The binder covers a surface of a PadR family transcriptional regulator from Actinomycetes that runs from an arginine-bearing helix, across strands presenting a tryptophan and a lysine, to a proline-rich loop.

Target sequence: MPPQPTATQLRKGVLELAILTLLAEEESYGAELVDRLSHHPGLAAPAGTVYPLLTRLTRAKALTTRWQESPVGPPRKYYSLTREGHELRTTLTEDWRLLVDAMTTLLPDPA

Starting antibody Fv: VH: QVQLVQSGAEVKKPGASVKVSCKAFGYTFTNYDMHWVRQAPGQGLEWVGWIYPDDGDTNYAQKFQGRVTMTRDTSISTAYMELSRLRSDDTAVYYCARLDGKIDAIDIWGQGTMVTVSS VL: DIQMTQSPSSVSASVGDRVTIACRASESVGRSLNWYQQRPGKAPQLLIYAASYLASGVPSRFSGSGSGTDFTLTINSLQPEDFATYYCQQRNPNTDTFGGGTKLEIK

The two are predicted to dock like this:
Amino acid sequence: MPPQPTATQLRKGVLELAILTLLAEEESYGAELVDRLSHHPGLAAPAGTVYPLLTRLTRAKALTTRWQESPVGPPRKYYSLTREGHELRTTLTEDWRLLVDAMTTLLPDPA
Amino acid sequence: QVQLVQSGAEVKKPGASVKVSCKAFGYTFTNYDMHWVRQAPGQGLEWVGWIYPDDGDTNYAQKFQGRVTMTRDTSISTAYMELSRLRSDDTAVYYCARLDGKIDAIDIWGQGTMVTVSS
Amino acid sequence: DIQMTQSPSSVSASVGDRVTIACRASESVGRSLNWYQQRPGKAPQLLIYAASYLASGVPSRFSGSGSGTDFTLTINSLQPEDFATYYCQQRNPNTDTFGGGTKLEIK
């Protein structure tokens, strides 16, 4: 059964900020980002979800790319933040913190 | 098994519009950009634009800006390209084509749709 | 806009020959260059991505090289199915540009 659109939209917004945040720490190639996301519960996403987000962020000029040779396999496309990417990350972080504060108020404390 | 299947050939008069459809099979439609590329008889490939099916975002080649509209229906995994105010030099085969972001290349092409514009 | 120039526009060759096709970009594209093969009456097919990497199922007689502005596609020991038109493509995140094509014809 395919996932519901609402759940997909919520996760997608969070994944963009997560990707920007991981890349602010260190540049990465796509498969590495999938692995790094899998280390954070709730943020795991398959390659089929991550690569379209990387393309969108690159189109928005938030990311820049370079190809790096691999001695034993296909080359790797590395992504890193641009100045615009850092600005976007800052804006999204502020929006996320406001959202977290609001939802913390509305949601009951865990049992 | 992954494939793109396009609508049939069209014959139009100058000034009319045409809408070509492209149905995707065997993959998650919203995870890949869809490009449109045309080829006039005996000529090379010419990029028309792309649509990102998940949110409907588009970008068109400057030559087609104002005359082309790309849309999609995610419930039936189908992309559309509509070209308006047709002229005889719009006669071409129009291809839809899937971009694979991992390799940054078009890996699957539709069979092409011949659009003929003649009076 | 990045302009892509292919040369030659056509070439005649025999089965077993080695053929080299060139593609030049008007500004550096790094390794963001792909090659496509189009057989007569068929849709194009991906041949090479990232300047030099063979797409799945492409025979090893095909090779690509280059970076920056100058790229080549080489076909070693031509086979009958290799007589086709070849296009290079640079990949901009928002737009694409194809070369004009090189038609490889049987001598």

All structures and binding effects described here are computational predictions, not measurements. Numbering is sequential along each chain rather than by an antibody scheme. Binder residues are marked heavy or light; unmarked residues belong to the target. Each variant is compared with the baseline, the best design so far.

The first variant makes heavy D to E at position 33, light R to L at position 31 and light N to W at position 94. Originally, heavy D33 forms a salt bridge with R59, light R31 meets W67 and E69, and light N94 hydrogen-bonds to the R59 backbone. The modelled interface is about as good as before, and the baseline stays. Heavy E33 keeps its bridge, light L31 retains only W67, and light W94 lies against K61. Gains and losses may offset each other.

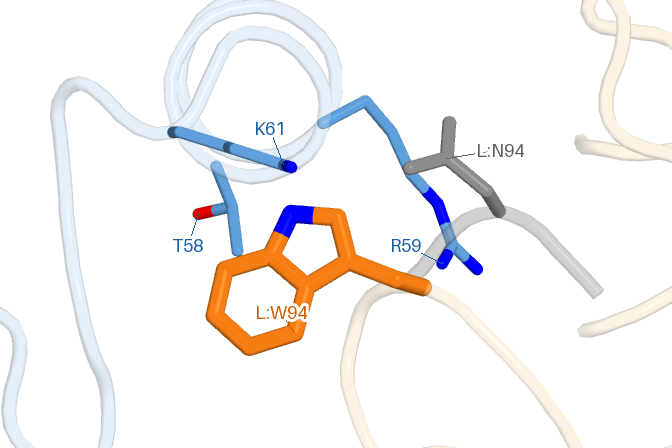
Light N to W at position 94, with the old side chain gray, the new one orange, and target T58, R59 and K61 blue. Throughout, dashed lines are the polar contacts of just the one model drawn; the discussion ignores those that don't recur across predictions.

Heavy K to P at position 102 comes with light R to K at position 31 and light S to T at position 52. Heavy K102 rests on Y51 and light R31 on W67, while light S52 has no stable partner. The combination is computed to be strongly unfavorable and is dropped. No reliable binding arrangement emerges, so contacts cannot identify the cause.

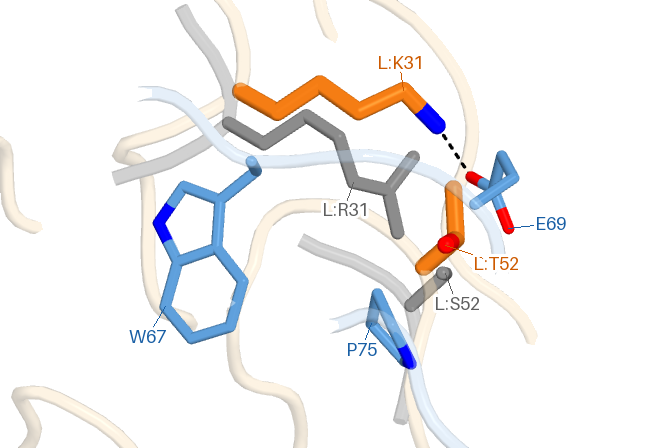
Light R to K at position 31 and S to T at position 52, with W67, E69 and P75.

Heavy N to Q at position 31 and light Y to V at position 49 replace a hydrogen-bond partner of the G48 backbone and a framework residue grazing P74. The result is computed to be neutral, and neither is kept. Heavy Q31 touches G48 without the hydrogen bond and light V49 makes no lasting contact, suggesting that neither lost interaction is essential.

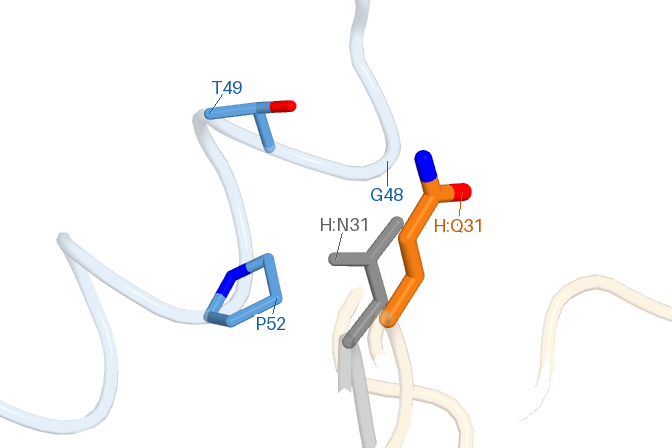
Heavy N to Q at position 31, with G48, T49 and P52.

The next variant pairs heavy G to M at position 101 with light S to N at position 32. The glycine, in CDR-H3, scarcely reaches Y51, T55 and Y79; the serine hydrogen-bonds to W67. The modelled interface improves, making this the baseline. Heavy M101 packs against P52 and T55, and light N32 preserves the hydrogen bond, although light R91 now approaches the like-charged R59. Methionine plausibly fills space against the helix, but its contribution is not isolated.

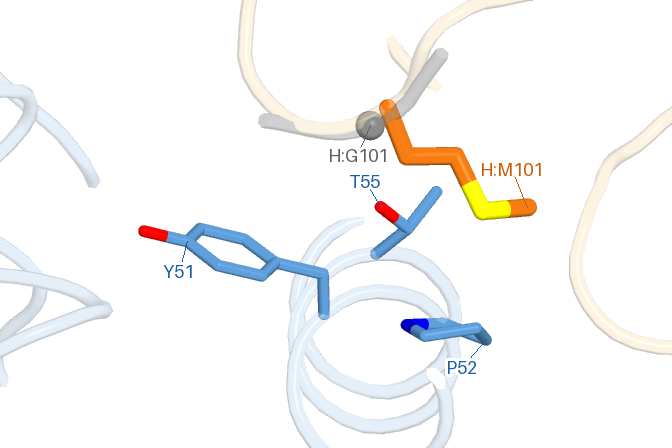
Heavy G to M at position 101, with Y51, P52 and T55.

Heavy I to L at position 106, a site without steady target contact, accompanies light R to K at position 31, where arginine lies on W67. The modelled interface holds level, leaving the baseline in place. Heavy L106 also lacks a partner and light K31 only brushes W67; both conservative replacements appear tolerated.

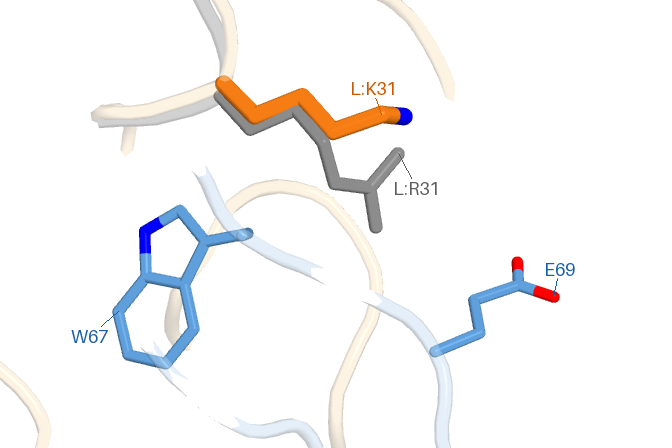
Light R to K at position 31, with W67 and E69.

Light R to K at position 31 recurs with light N to D at position 32 and heavy I to M at position 103. All three old residues meet W67, through packing, a hydrogen bond and a glancing touch, respectively. This set is computed to be favorable and is carried forward. The new residues make the same contacts, leaving the gain unexplained, though the aspartate may suit the positive charge of nearby K77.

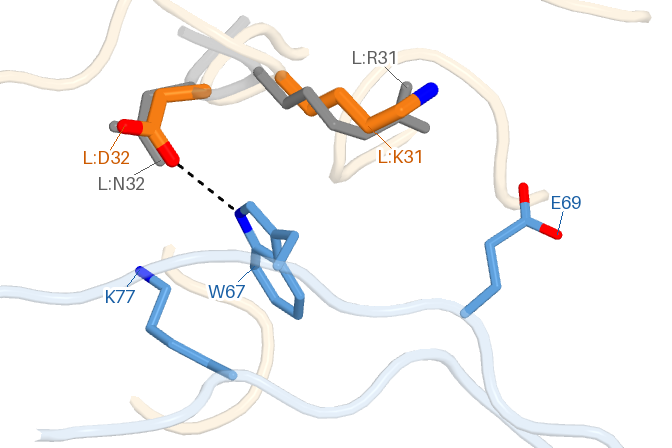
Light R to K at position 31 and N to D at position 32, with W67, E69 and K77.

Heavy D to R at position 33 and heavy D to N at position 104 alter the salt-bridge partners of R59 and K77. The modelled interface deteriorates, and the baseline stands. The binder docks differently, with heavy R33 pairing with E84 and E87 and heavy N104 disengaged. The two acids probably help orient the binder on the basic surface.

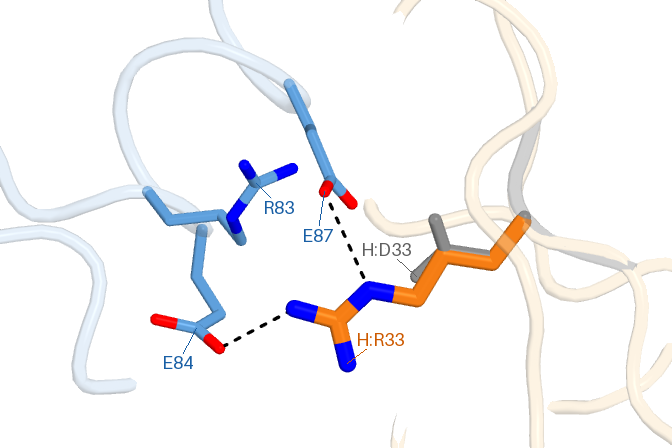
Heavy D to R at position 33, with R83, E84 and E87 and the old binder superimposed on the new pose.

Heavy M to F at position 101 is combined with light K to M at position 31. In the baseline, heavy M101 covers Y51, P52 and T55, and light K31 leans on W67. The pair is computed to make little difference and is not retained. Heavy F101 contacts P52 and T55 and light M31 keeps W67, so other nonpolar groups apparently serve similarly.

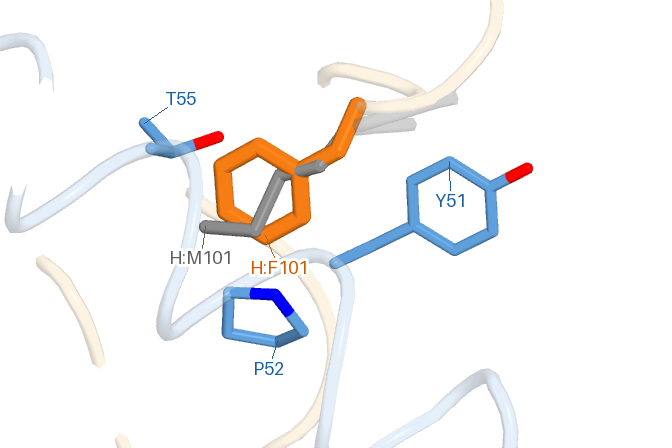
Heavy M to F at position 101, with Y51, P52 and T55.

Within CDR-H3, heavy K to P at position 102 and heavy M to R at position 103 replace residues that rest on Y51 and skim W67. The modelled interface neither improves nor deteriorates, so the baseline remains. Both contacts persist. Proline is thus tolerated in this setting and need not have caused the earlier deterioration.

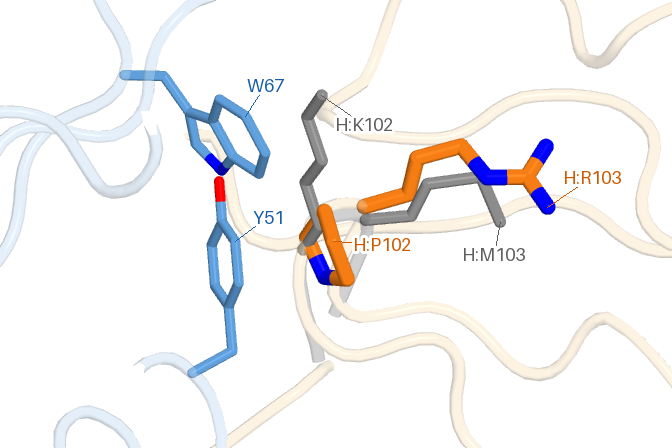
Heavy K to P at position 102 and M to R at position 103, with Y51 and W67.

Heavy D to P at position 33 and light Y to L at position 53 affect a salt bridge to R59 and packing against P75. The modelled interface deteriorates sharply, and the variant is discarded. The binder cannot be placed with confidence. Loss of the heavy-chain acid is again a plausible cause, though proline's backbone constraint or the missing aromatic ring could contribute.

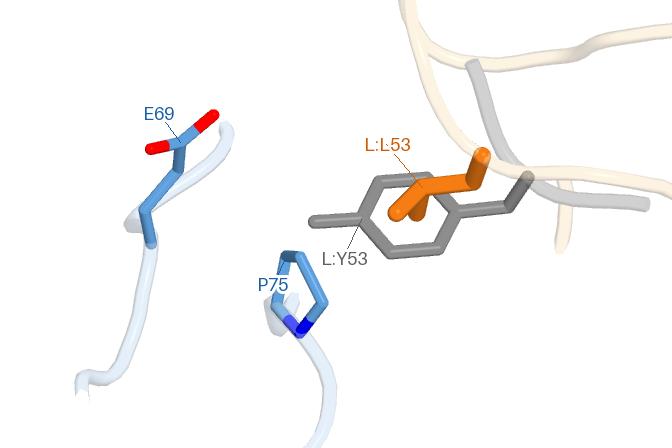
Light Y to L at position 53, with E69 and P75.

Another variant makes heavy Y to E at position 52, where tyrosine lies against P52 and R56, and heavy D to E at position 104, opposite K77. It is computed to be favorable and becomes the baseline. Heavy E52 forms salt bridges with both R56 and R59, heavy E104 keeps K77, and heavy D54 gains a bridge to R56. Light-chain packing around W67 and P75 also shifts. A carboxylate likely complements the paired arginines better than a ring does.

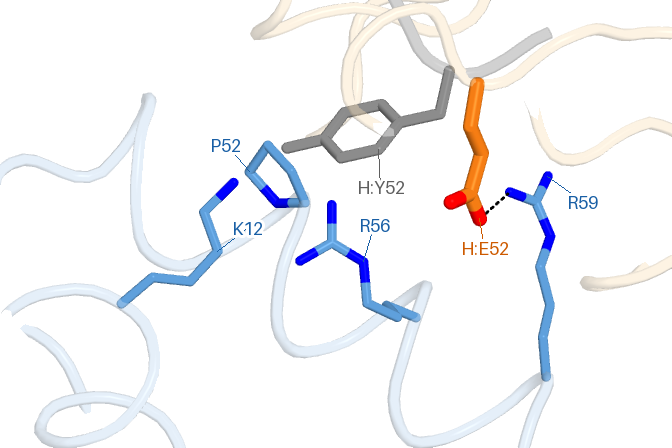
Heavy Y to E at position 52, with K12, P52, R56 and R59.

Heavy N to D at position 31 is tried with heavy K to A at position 102. The asparagine sits at the edge of G48 and P52, and the lysine contacts Y51. Computed to be markedly unfavorable, the pair is set aside. Heavy D31 and heavy A102 pack against G48 and Y51, but light K31 loses P75 and light D32 its packing on W67. These modest shifts do not readily explain so large an effect.

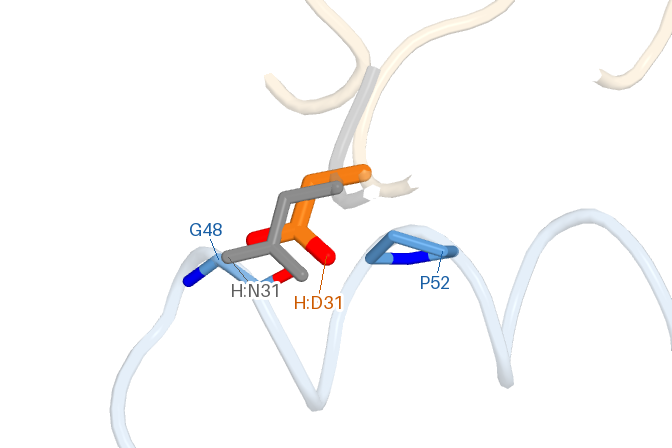
Heavy N to D at position 31, with G48 and P52.

Three light-chain replacements follow: K to Y at position 31, D to M at position 32 and S to M at position 52. By now, light K31 and light D32 both touch W67 and form salt bridges with E69 and K77, respectively; light S52 grazes P75. The modelled interface deteriorates, and none is kept. Light Y31 hydrogen-bonds to E69, light M32 keeps only packing on W67, and light M52 reaches P74 and P75. The added packing seemingly fails to repay the lost charge pairs.

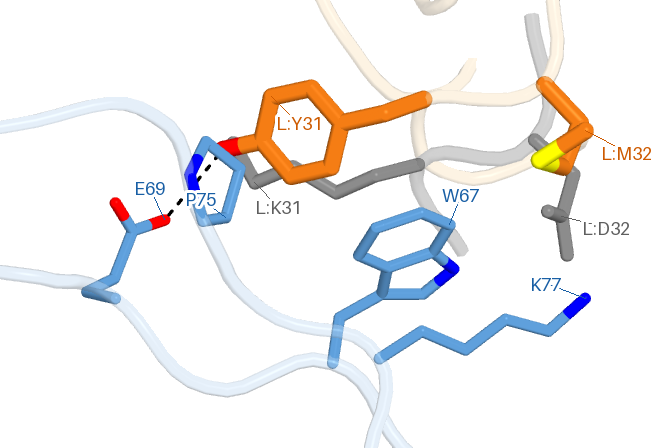
Light K to Y at position 31 and D to M at position 32, with W67, E69, P75 and K77.

Light S to D at position 52 and light N to G at position 94 change residues in marginal contact with P75 and R59. The variant is computed to be unfavorable and is not adopted. Light D52 sits near E69, where repulsion is likely, while light G94 loses contact and may loosen its loop.

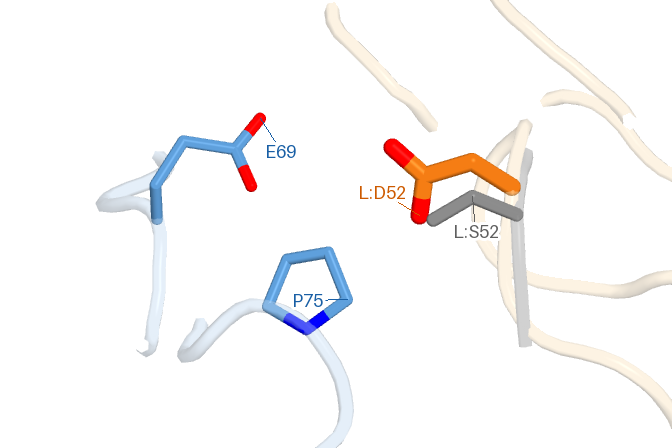
Light S to D at position 52, with E69 and P75.

Heavy D to T at position 54 joins light G to Y at position 30 and light Y to Q at position 53. Beforehand, heavy D54 pairs with K12 and R56, light G30 hardly meets W67, and light Y53 covers G73 and P74. The net effect is computed to be neutral, and the baseline holds. Salt bridges disappear at heavy positions 52 and 54, and light Q53 keeps only P74. New packing of light Y30 against W67 may compensate.

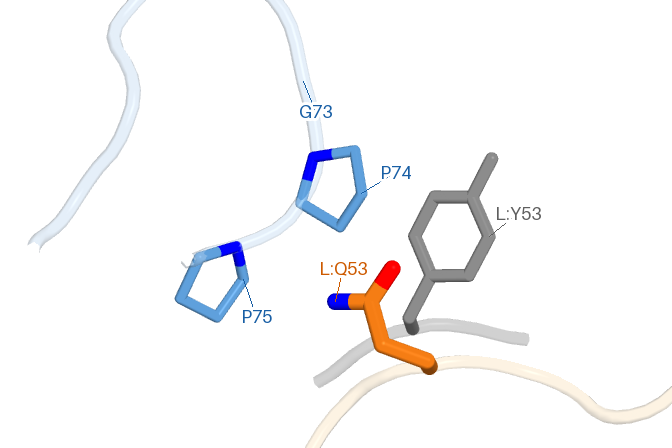
Light Y to Q at position 53, with G73, P74 and P75.

Heavy N to Q at position 31 returns alongside heavy D to N at position 55. Heavy N31 makes faint contact with G48 and P52, and heavy D55 pairs with R56. The modelled interface improves, and both are retained. Heavy Q31 packs against G48, while heavy N55 merely brushes R56. Since the glutamine earlier belonged to a neutral variant, the gain may reflect less crowding of negative charge beside heavy E52 and heavy D54, though the two replacements are not separated.

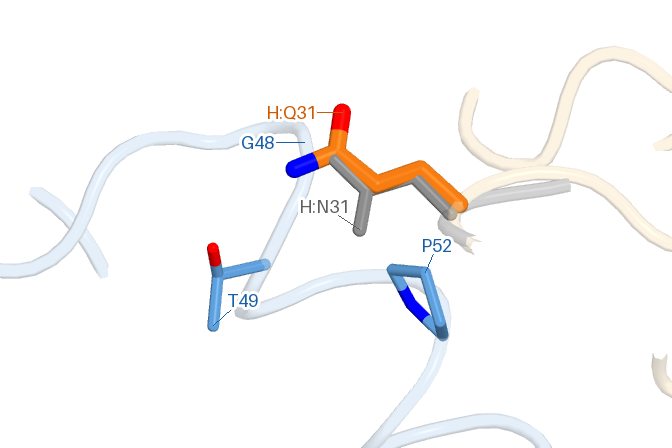
Heavy N to Q at position 31, with G48, T49 and P52.

This variant is the best overall, with a confidently predicted interface that is computed to be far more favorable than the starting one. Its new residues are Q31, E52, N55, M101, M103 and E104 in the heavy chain, and K31 and D32 in the light chain.

Final design: VH: QVQLVQSGAEVKKPGASVKVSCKAFGYTFTQYDMHWVRQAPGQGLEWVGWIEPDNGDTNYAQKFQGRVTMTRDTSISTAYMELSRLRSDDTAVYYCARLDMKMEAIDIWGQGTMVTVSS VL: DIQMTQSPSSVSASVGDRVTIACRASESVGKDLNWYQQRPGKAPQLLIYAASYLASGVPSRFSGSGSGTDFTLTINSLQPEDFATYYCQQRNPNTDTFGGGTKLEIK

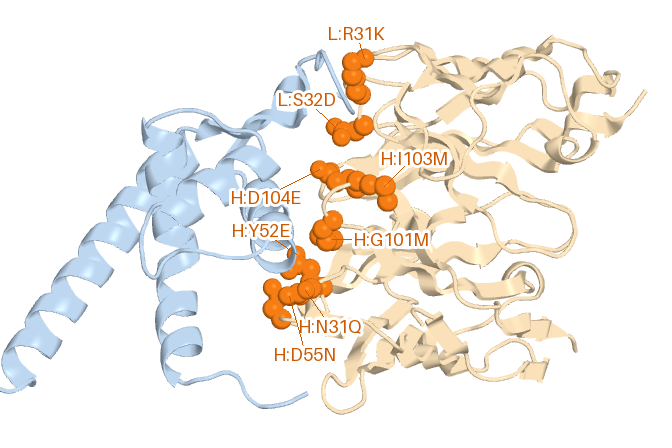
The final complex, with the target pale blue, the binder pale orange and side chains that differ from the start as orange spheres.

The predictions favor acids facing the target's basic residues: heavy positions 33, 52 and 54 at R56 and R59, and heavy 104 and light 32 at K77. Heavy 55 need not be charged. Along the helix, they favor a sizeable nonpolar side chain at heavy 101, with heavy W50 and light P93, both left unvaried, against R59. Around W67 and the adjoining loop, they favor packing combined with polar pairing, as light K31 and light D32 provide. Judging from combined replacements, the changes to avoid are removing the acid at heavy 33, placing an acid at light 52 near E69, removing both charges at light 31 and 32, and pairing aspartate at heavy 31 with alanine at heavy 102.